Scientist: A phenylalanine on a helix, flanked by lysines, marks this site on an AlpA family transcriptional regulator from Burkholderiaceae.

The target is MHPVISSLGTNLTDDRHLRPNAAAEYLGIGLSTLFKYAKYDPTFPKGIKLSTKCTVYSMRSLAEWVHSKRAA

The starting minibinder is PNSSYKKELERIIDMFEDYYDDLQENGKMEDVIFEFFSSYSLEQLKNFLKAAEELIEEAKKEPKSERYKILVVAYEVLKKLIEEKEKSQ

Folding the sequences together gives this model.
């Protein structure tokens, strides 16, 4: 990954967090497929638990994960 | 190497509990769970159904819990998938 901290754009520390349905939409997959990746793929980003019933995903982490699949 | 289907189903249900708010959203829990289990073989689904029966017996002590609610839906989904796969044979 090549970090971009420049006058061309916003600092890369800005990150959005997505609820699972929005994360699945961002990745272009179904929610059930996201759950299968979360369960069975050890490289899939770990969710951030906001409560016992709510987990969100860093959009940056999801993007990095997709890139890692292309490099594998 | 003797993982029980009961332990595996417990892990799947634990995961669904962690995402309960999103799973419940728009009343689509059944559809999401259906798609999740749809890729398993008929034999695997039958084993999961037996495991679900055991877990429901344990969870029914707290019938208002999210765990119990998820298990009931999962049980019905497993039955539906088994029926569908048997009809296509």
């Amino acid at each position: 990954m090549h970090p971009v901290i420049s006058s061309l754009g916003t600092n890369l520390t800005d990150d959005r967090h997505l609820r699972p349905n929005a994360a699945a939409e961002y990745l272009g997959i179904g929610l059930s497929t996201l759950f299968k990746y979360a369960k069975y793929d050890p490289t899939f980003p770990k969710g951030i638990k906001l409560s016992t019933k709510c987990t969100v995903y860093s959009m940056r982490s999801l993007a990095e994960w997709v890139h890692s699949k292309r490099a594998a | 190497p003797n993982s029980s289907y009961k332990k595996e189903l417990e892990r799947i249900i634990d995961m669904f509990e962690d995402y309960y708010d999103d799973l419940q959203e728009n009343g689509k829990m059944e559809d999401v769970i259906f798609e999740f289990f749809s890729s398993y073989s008929l034999e695997q689904l039958k084993n999961f159904l037996k495991a679900a029966e055991e877990l429901i017996e344990e969870a029914k002590k707290e019938p208002k819990s999210e765990r119990y609610k998820i298990l009931v839906v999962a049980y019905e989904v497993l039955k539906k998938l088994i029926e569908e796969k048997e009809k296509s044979q």

Colleague: That is target F35, met by the binder's first two helices. All structures and binding changes here are computed, not measured.

Scientist: What about V32T/E35D in the binder? In helix 2, V32 rests on target L31, S32 and F35, while E35 grazes S32.

Colleague: The pair is predicted to be neutral, so the starting design remains the incumbent, our best so far. Threonine, shaped like valine, keeps the packing, and D35 adds a backbone hydrogen bond with target K36.

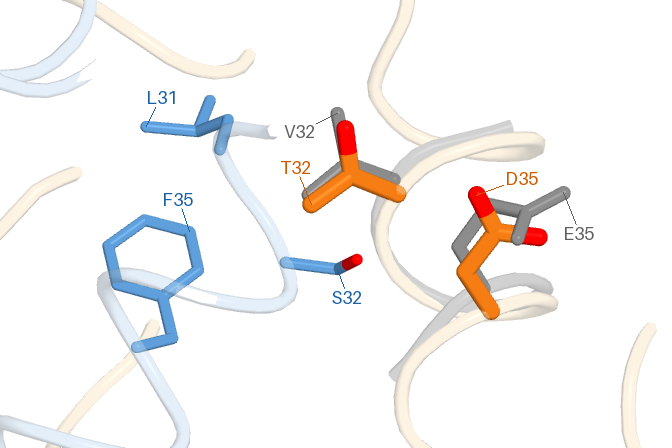
V32T/E35D beside target L31, S32 and F35, with old side chains gray, new ones orange and target residues blue. These views use one predicted model apiece and draw its polar contacts as dashes; the discussion ignores those that don't recur across predictions.

Scientist: And E8Y/D21Y, in helix 1? E8 pairs with target K39 and hydrogen-bonds to target Y40; D21 lies against target K53, their backbones bonded.

Colleague: It ranks worse, with no reliable pose. Losing two acids beside lysines may be the cost.

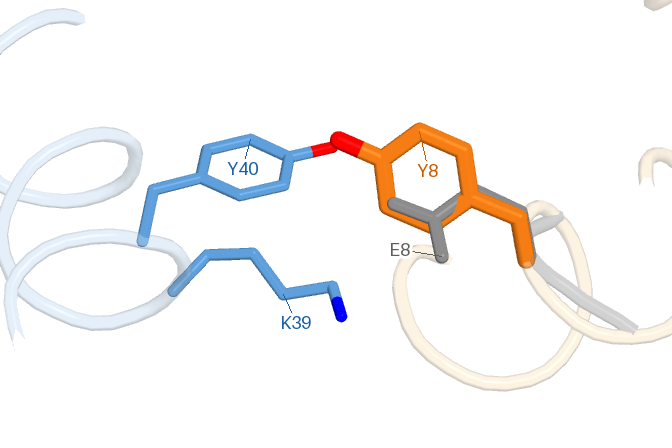
E8Y laid onto the earlier pose, near target K39 and Y40.

Scientist: Y19F/L23H/E66V? Y19 touches target P20, F35 and T55 and hydrogen-bonds to Y57. L23 meets target F35, and E66, in helix 4, pairs with target K53.

Colleague: Predicted affinity falls, and the placement is uncertain. A hydroxyl, a nonpolar contact and a salt bridge are all at stake, so the cause is unclear.

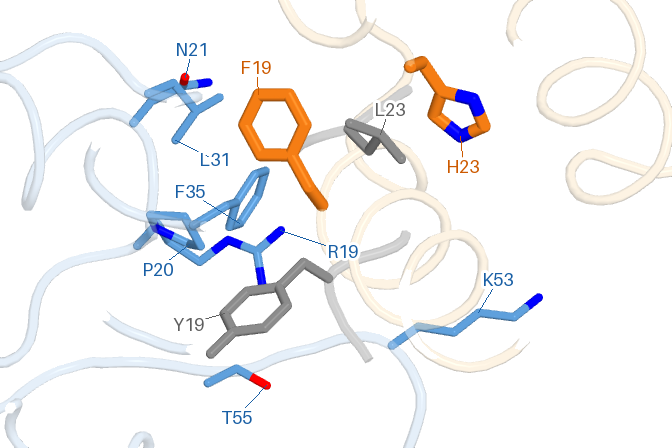
Y19F/L23H near target P20, F35 and T55.

Scientist: I12D/E35D/F36L? I12 brushes target K39 and Y40, E35 grazes target S32, and F36 covers target F35 and K36.

Colleague: It ranks about level and is not kept. D12 pairs with target K39, D35 hydrogen-bonds to target S32, and leucine preserves the packing, but binder F16 leaves target F35. Gains and losses may cancel.

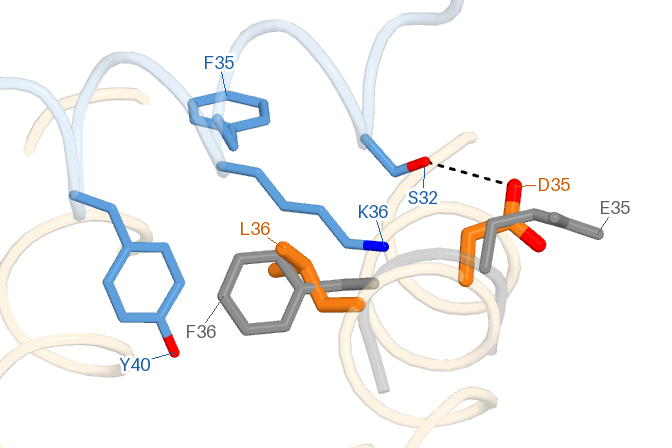
F36L and E35D beside target S32, F35 and K36.

Scientist: F16Y/E17D/D22S? In helix 1, F16 touches target F35, E17 skims target T52 and K53, and D22 lies on target P20 and pairs with R19.

Colleague: This underperforms in silico, without a dependable pose. Serine cannot keep that salt bridge, which may contribute.

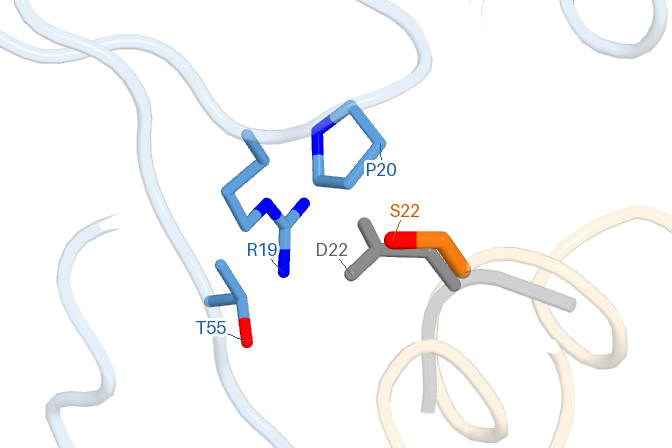
D22S near target R19, P20 and T55.

Scientist: Y19N/A51S? Y19 reaches across target P20, F35 and T55 to Y57; A51, in helix 3, has no lasting contact.

Colleague: It ranks better and becomes the incumbent. N19 still touches target P20 and F35 but hydrogen-bonds to T55, and binder D22 gains bonds to target N21. A smaller polar residue may let the helix settle, though S51, away from the target, could also contribute.

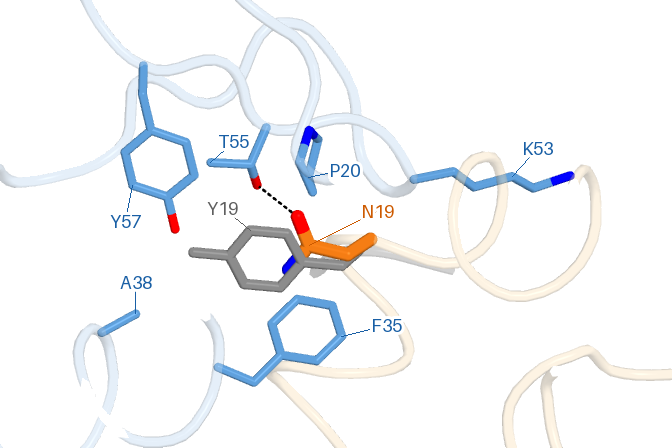
Y19N among target P20, F35, T55 and Y57.

Scientist: E17Y/N19I? E17 skims target T52 and K53, and N19 has those new contacts.

Colleague: Predicted affinity falls sharply, and no clear pose emerges. Isoleucine's branched, nonpolar side chain may fit poorly beside target T55, but the tyrosine is also suspect.

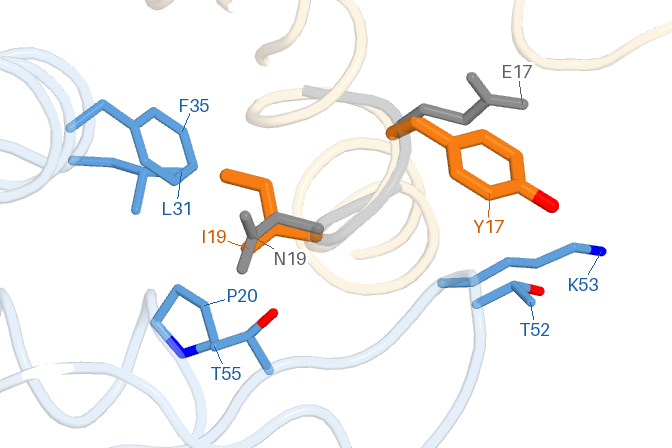
N19I/E17Y laid onto the earlier pose, near target P20, F35, T52 and T55.

Scientist: D18R/F36S? D18, in helix 1, pairs with target K49 and makes backbone bonds with C54 and T55. F36 covers target F35 and K36.

Colleague: That is predicted to be strongly deleterious, with no trustworthy pose. Arginine may repel target K49, and serine offers little nonpolar cover.

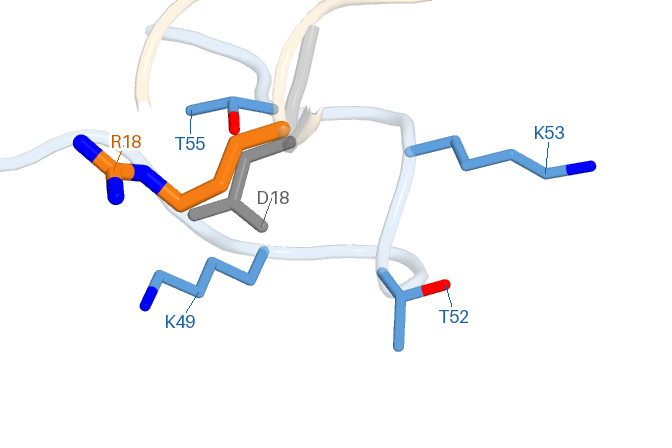
D18R near target K49, K53 and T55.

Scientist: M15I/E17R/F36Y? M15 lies on target F35 and K39, E17 skims target T52 and K53, and F36 covers target F35 and K36.

Colleague: It ranks far worse and cannot be placed reliably. Two contacts with target F35 change shape while a positive charge arrives near K53; any could matter.

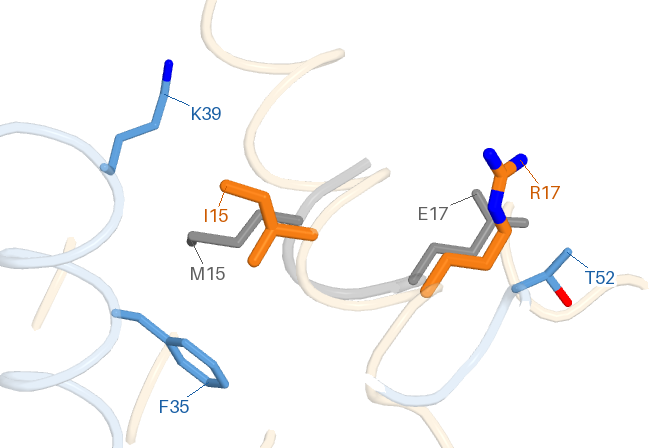
M15I/E17R laid onto the earlier pose, near target F35, K39 and T52.

Scientist: E8K/F36M/Y40F? E8 engages target K39 and Y40, F36 covers target F35 and K36, and the binder's loop residue Y40 packs and hydrogen-bonds with target Y40.

Colleague: The design underperforms badly in silico, its pose unresolved. Reversing the charge facing target K39 is a plausible, unisolated cause.

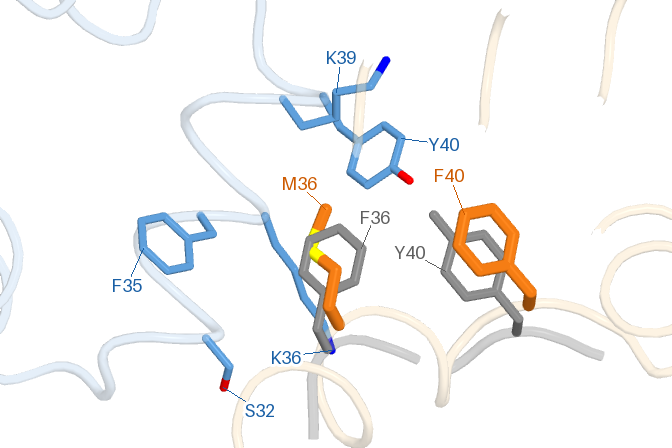
F36M/Y40F near target F35, K36, K39 and Y40.

Scientist: D18A/V32T? D18 holds target K49, C54 and T55; V32 rests on target L31, S32 and F35.

Colleague: Predicted affinity rises, and both swaps join the incumbent. A18 loses the salt bridge but bonds backbone to backbone with target C54 and T55, while T32 packs as before. V32T was in a neutral pair earlier, so I suspect alanine allows a closer approach.

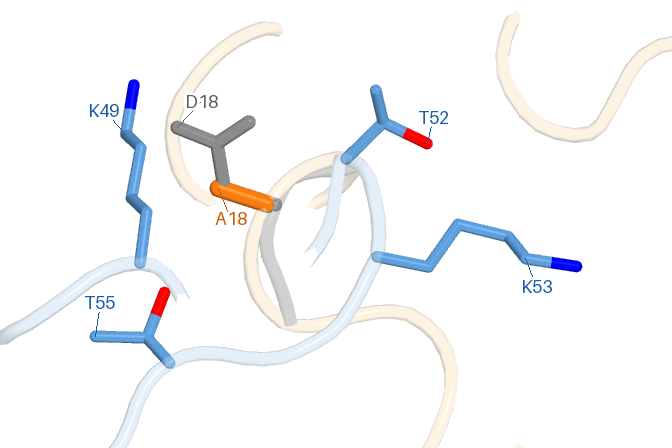
D18A beside target K49, K53 and T55.

Scientist: A18Y/D22F? A18 makes those backbone bonds, while D22 pairs with target R19, touches P20 and hydrogen-bonds to N21.

Colleague: It ranks far worse, with no convincing pose. The rings may crowd this close approach, and phenylalanine cannot replace the acid's polar bonds.

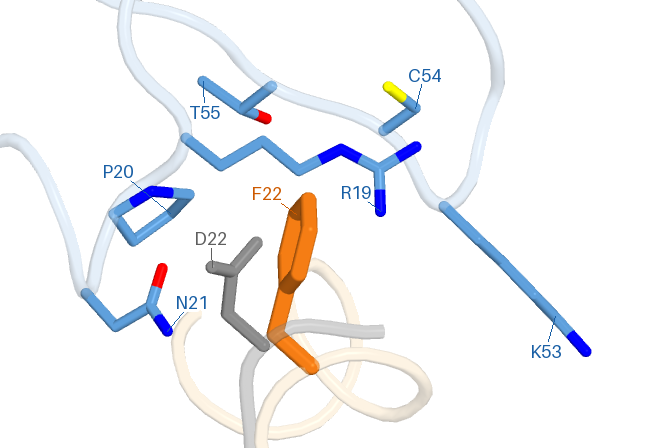
D22F near target R19, P20 and N21.

Scientist: F16Y/E35I? F16 touches target F35, and binder E35 grazes target S32.

Colleague: The pair is predicted to be deleterious. Y16 keeps its contact and I35 packs against target S32. At target N21, binder D22 loses some bonds while N26 and K28 move in. These shifts give no clear explanation, though both designs containing F16Y rank worse.

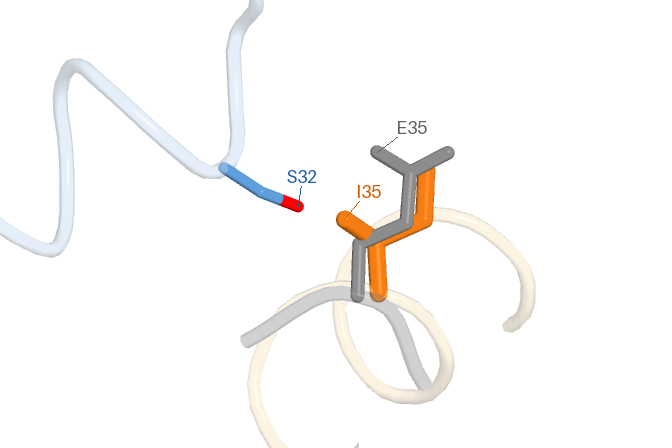
E35I beside target S32.

Scientist: P1S/R11M/E35D? P1, at the chain's tip, has no stable contact. R11, in helix 1, brushes target K39, and E35 grazes target S32.

Colleague: It outperforms the incumbent in silico and replaces it. S1 stays clear, M11 only brushes target K39, and D35 makes a backbone hydrogen bond with target K36. Earlier designs with E35D were neutral, so removing a positive charge near K39 may be what helps.

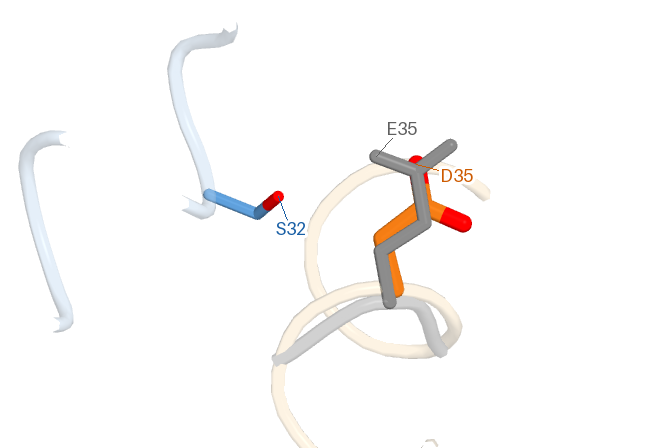
E35D beside target S32.

Scientist: K50N/K79E, in helices 3 and 4? Neither lysine keeps contact with the target.

Colleague: Predicted affinity is essentially unchanged, and the incumbent stays. The replacements also sit off the interface, which probably explains it.

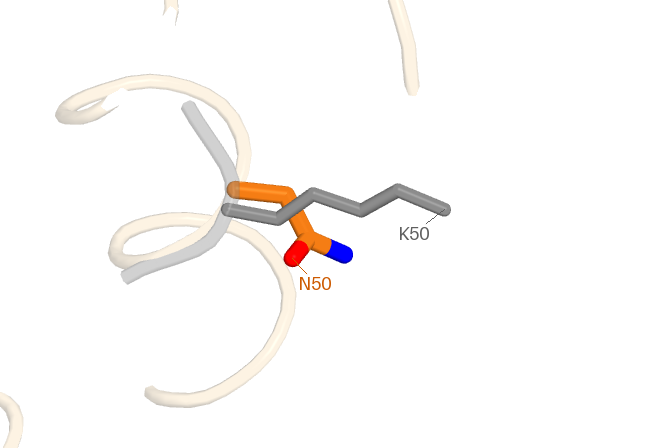
K50N, with no target residue close enough to draw.

Scientist: N19L/F36E? N19 touches target P20 and F35 and bonds to T55; F36 covers target F35 and K36.

Colleague: Predicted affinity drops steeply, leaving no credible pose. Leucine gives up the amide, and glutamate puts charge against a ring; either could be costly.

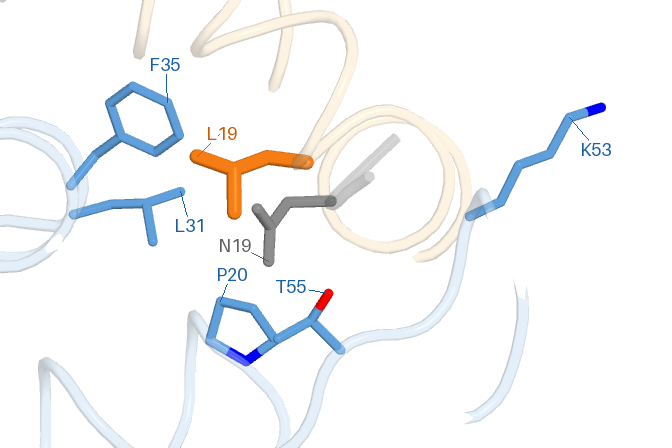
N19L near target P20, F35 and T55.

Scientist: Y40N/V77A? Binder Y40 hydrogen-bonds to target Y40, and V77, in helix 4, has no lasting contact.

Colleague: This is predicted to be beneficial and is carried forward. Neither new residue holds the target. Binder F36 gains packing on target K39, while E8 loses its salt bridge there. The contacts don't clearly explain the gain.

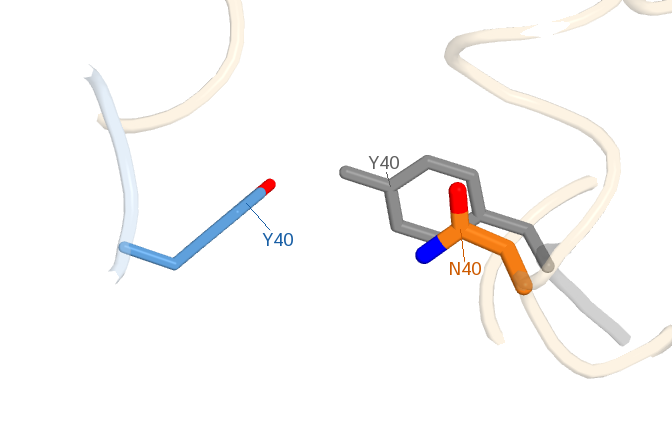
Y40N near target Y40.

Scientist: M11D/N26T/E66S? M11 brushes target K39, N26 in helix 1 has no stable contact, and E66 pairs with target K53.

Colleague: It ranks better, giving a new incumbent. D11 pairs with target K39, T26 packs on target N21, and binder K28 meets target N21 and L31. S66 only skims target K53, N19 loses its bond to target T55, and D22 loses some to target N21. The new salt bridge and packing may outweigh those losses.

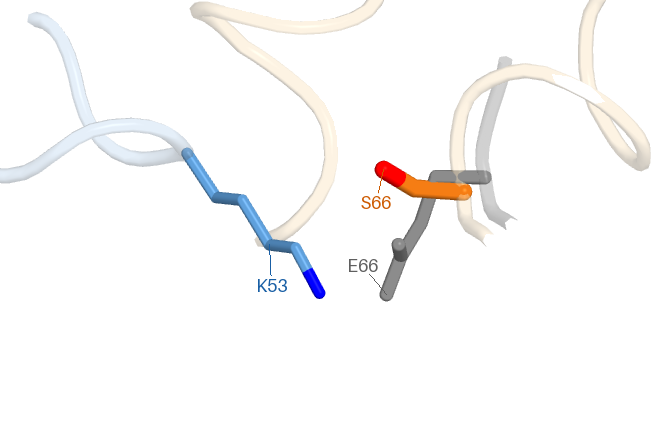
E66S beside target K53.

Scientist: D11E/E17Q/L23R? D11 pairs with target K39, E17 skims target T52 and K53, and L23 touches target F35.

Colleague: It underperforms heavily in silico. E11 and Q17 keep their predecessors' contacts, but R23 leaves target F35, and binder Y20 and D21 lose their backbone bonds to target K53. I suspect arginine disrupts the nonpolar cluster and shifts the helix.

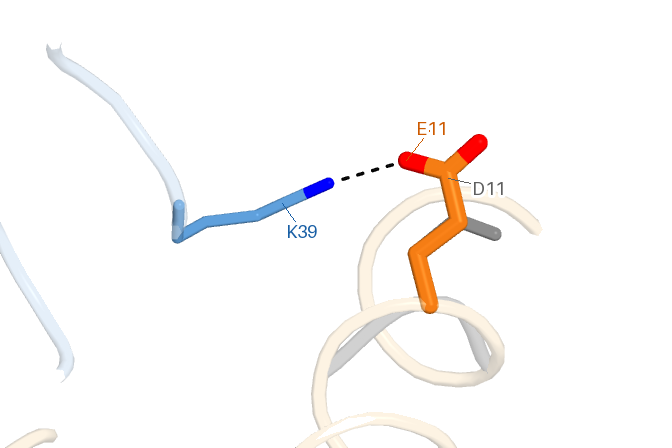
D11E beside target K39.

Scientist: Which design is best overall?

Colleague: The incumbent, carrying P1S/R11D/D18A/Y19N/N26T/V32T/E35D/Y40N/A51S/E66S/V77A. It ranks far better than the start, and its interface is predicted with confidence.

Its sequence is SNSSYKKELEDIIDMFEANYDDLQETGKMEDTIFDFFSSNSLEQLKNFLKSAEELIEEAKKEPKSSRYKILVVAYEALKKLIEEKEKSQ

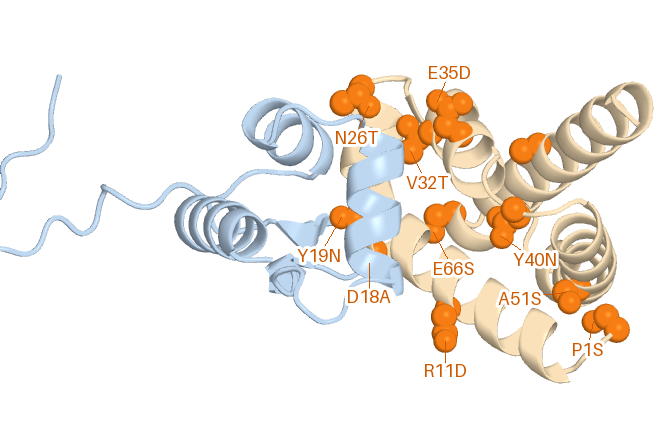
The final complex, with the target pale blue, the binder pale orange and side chains that differ from the start as orange spheres.

Scientist: So what does this target want from a binder?

Colleague: The predictions favor nonpolar cover for target F35 from binder M15, F16, L23 and F36, with valine or threonine at 32. They favor small residues at binder 18 and 19, here alanine and asparagine, and backbone bonds from A18, Y20 and D21 to target K53 through T55. Acids suit the flanks: D11 facing target K39, and D22 and E25 facing target R19. Salt bridges to target K49 and K53 appear dispensable.

Since swaps come in groups, individual blame is tentative. Still, the predictions argue against bulk at binder 18, purely nonpolar residues at 19, losing the acid at 22, positive charge facing the target's lysines, and charged or small polar replacements at 23 and 36.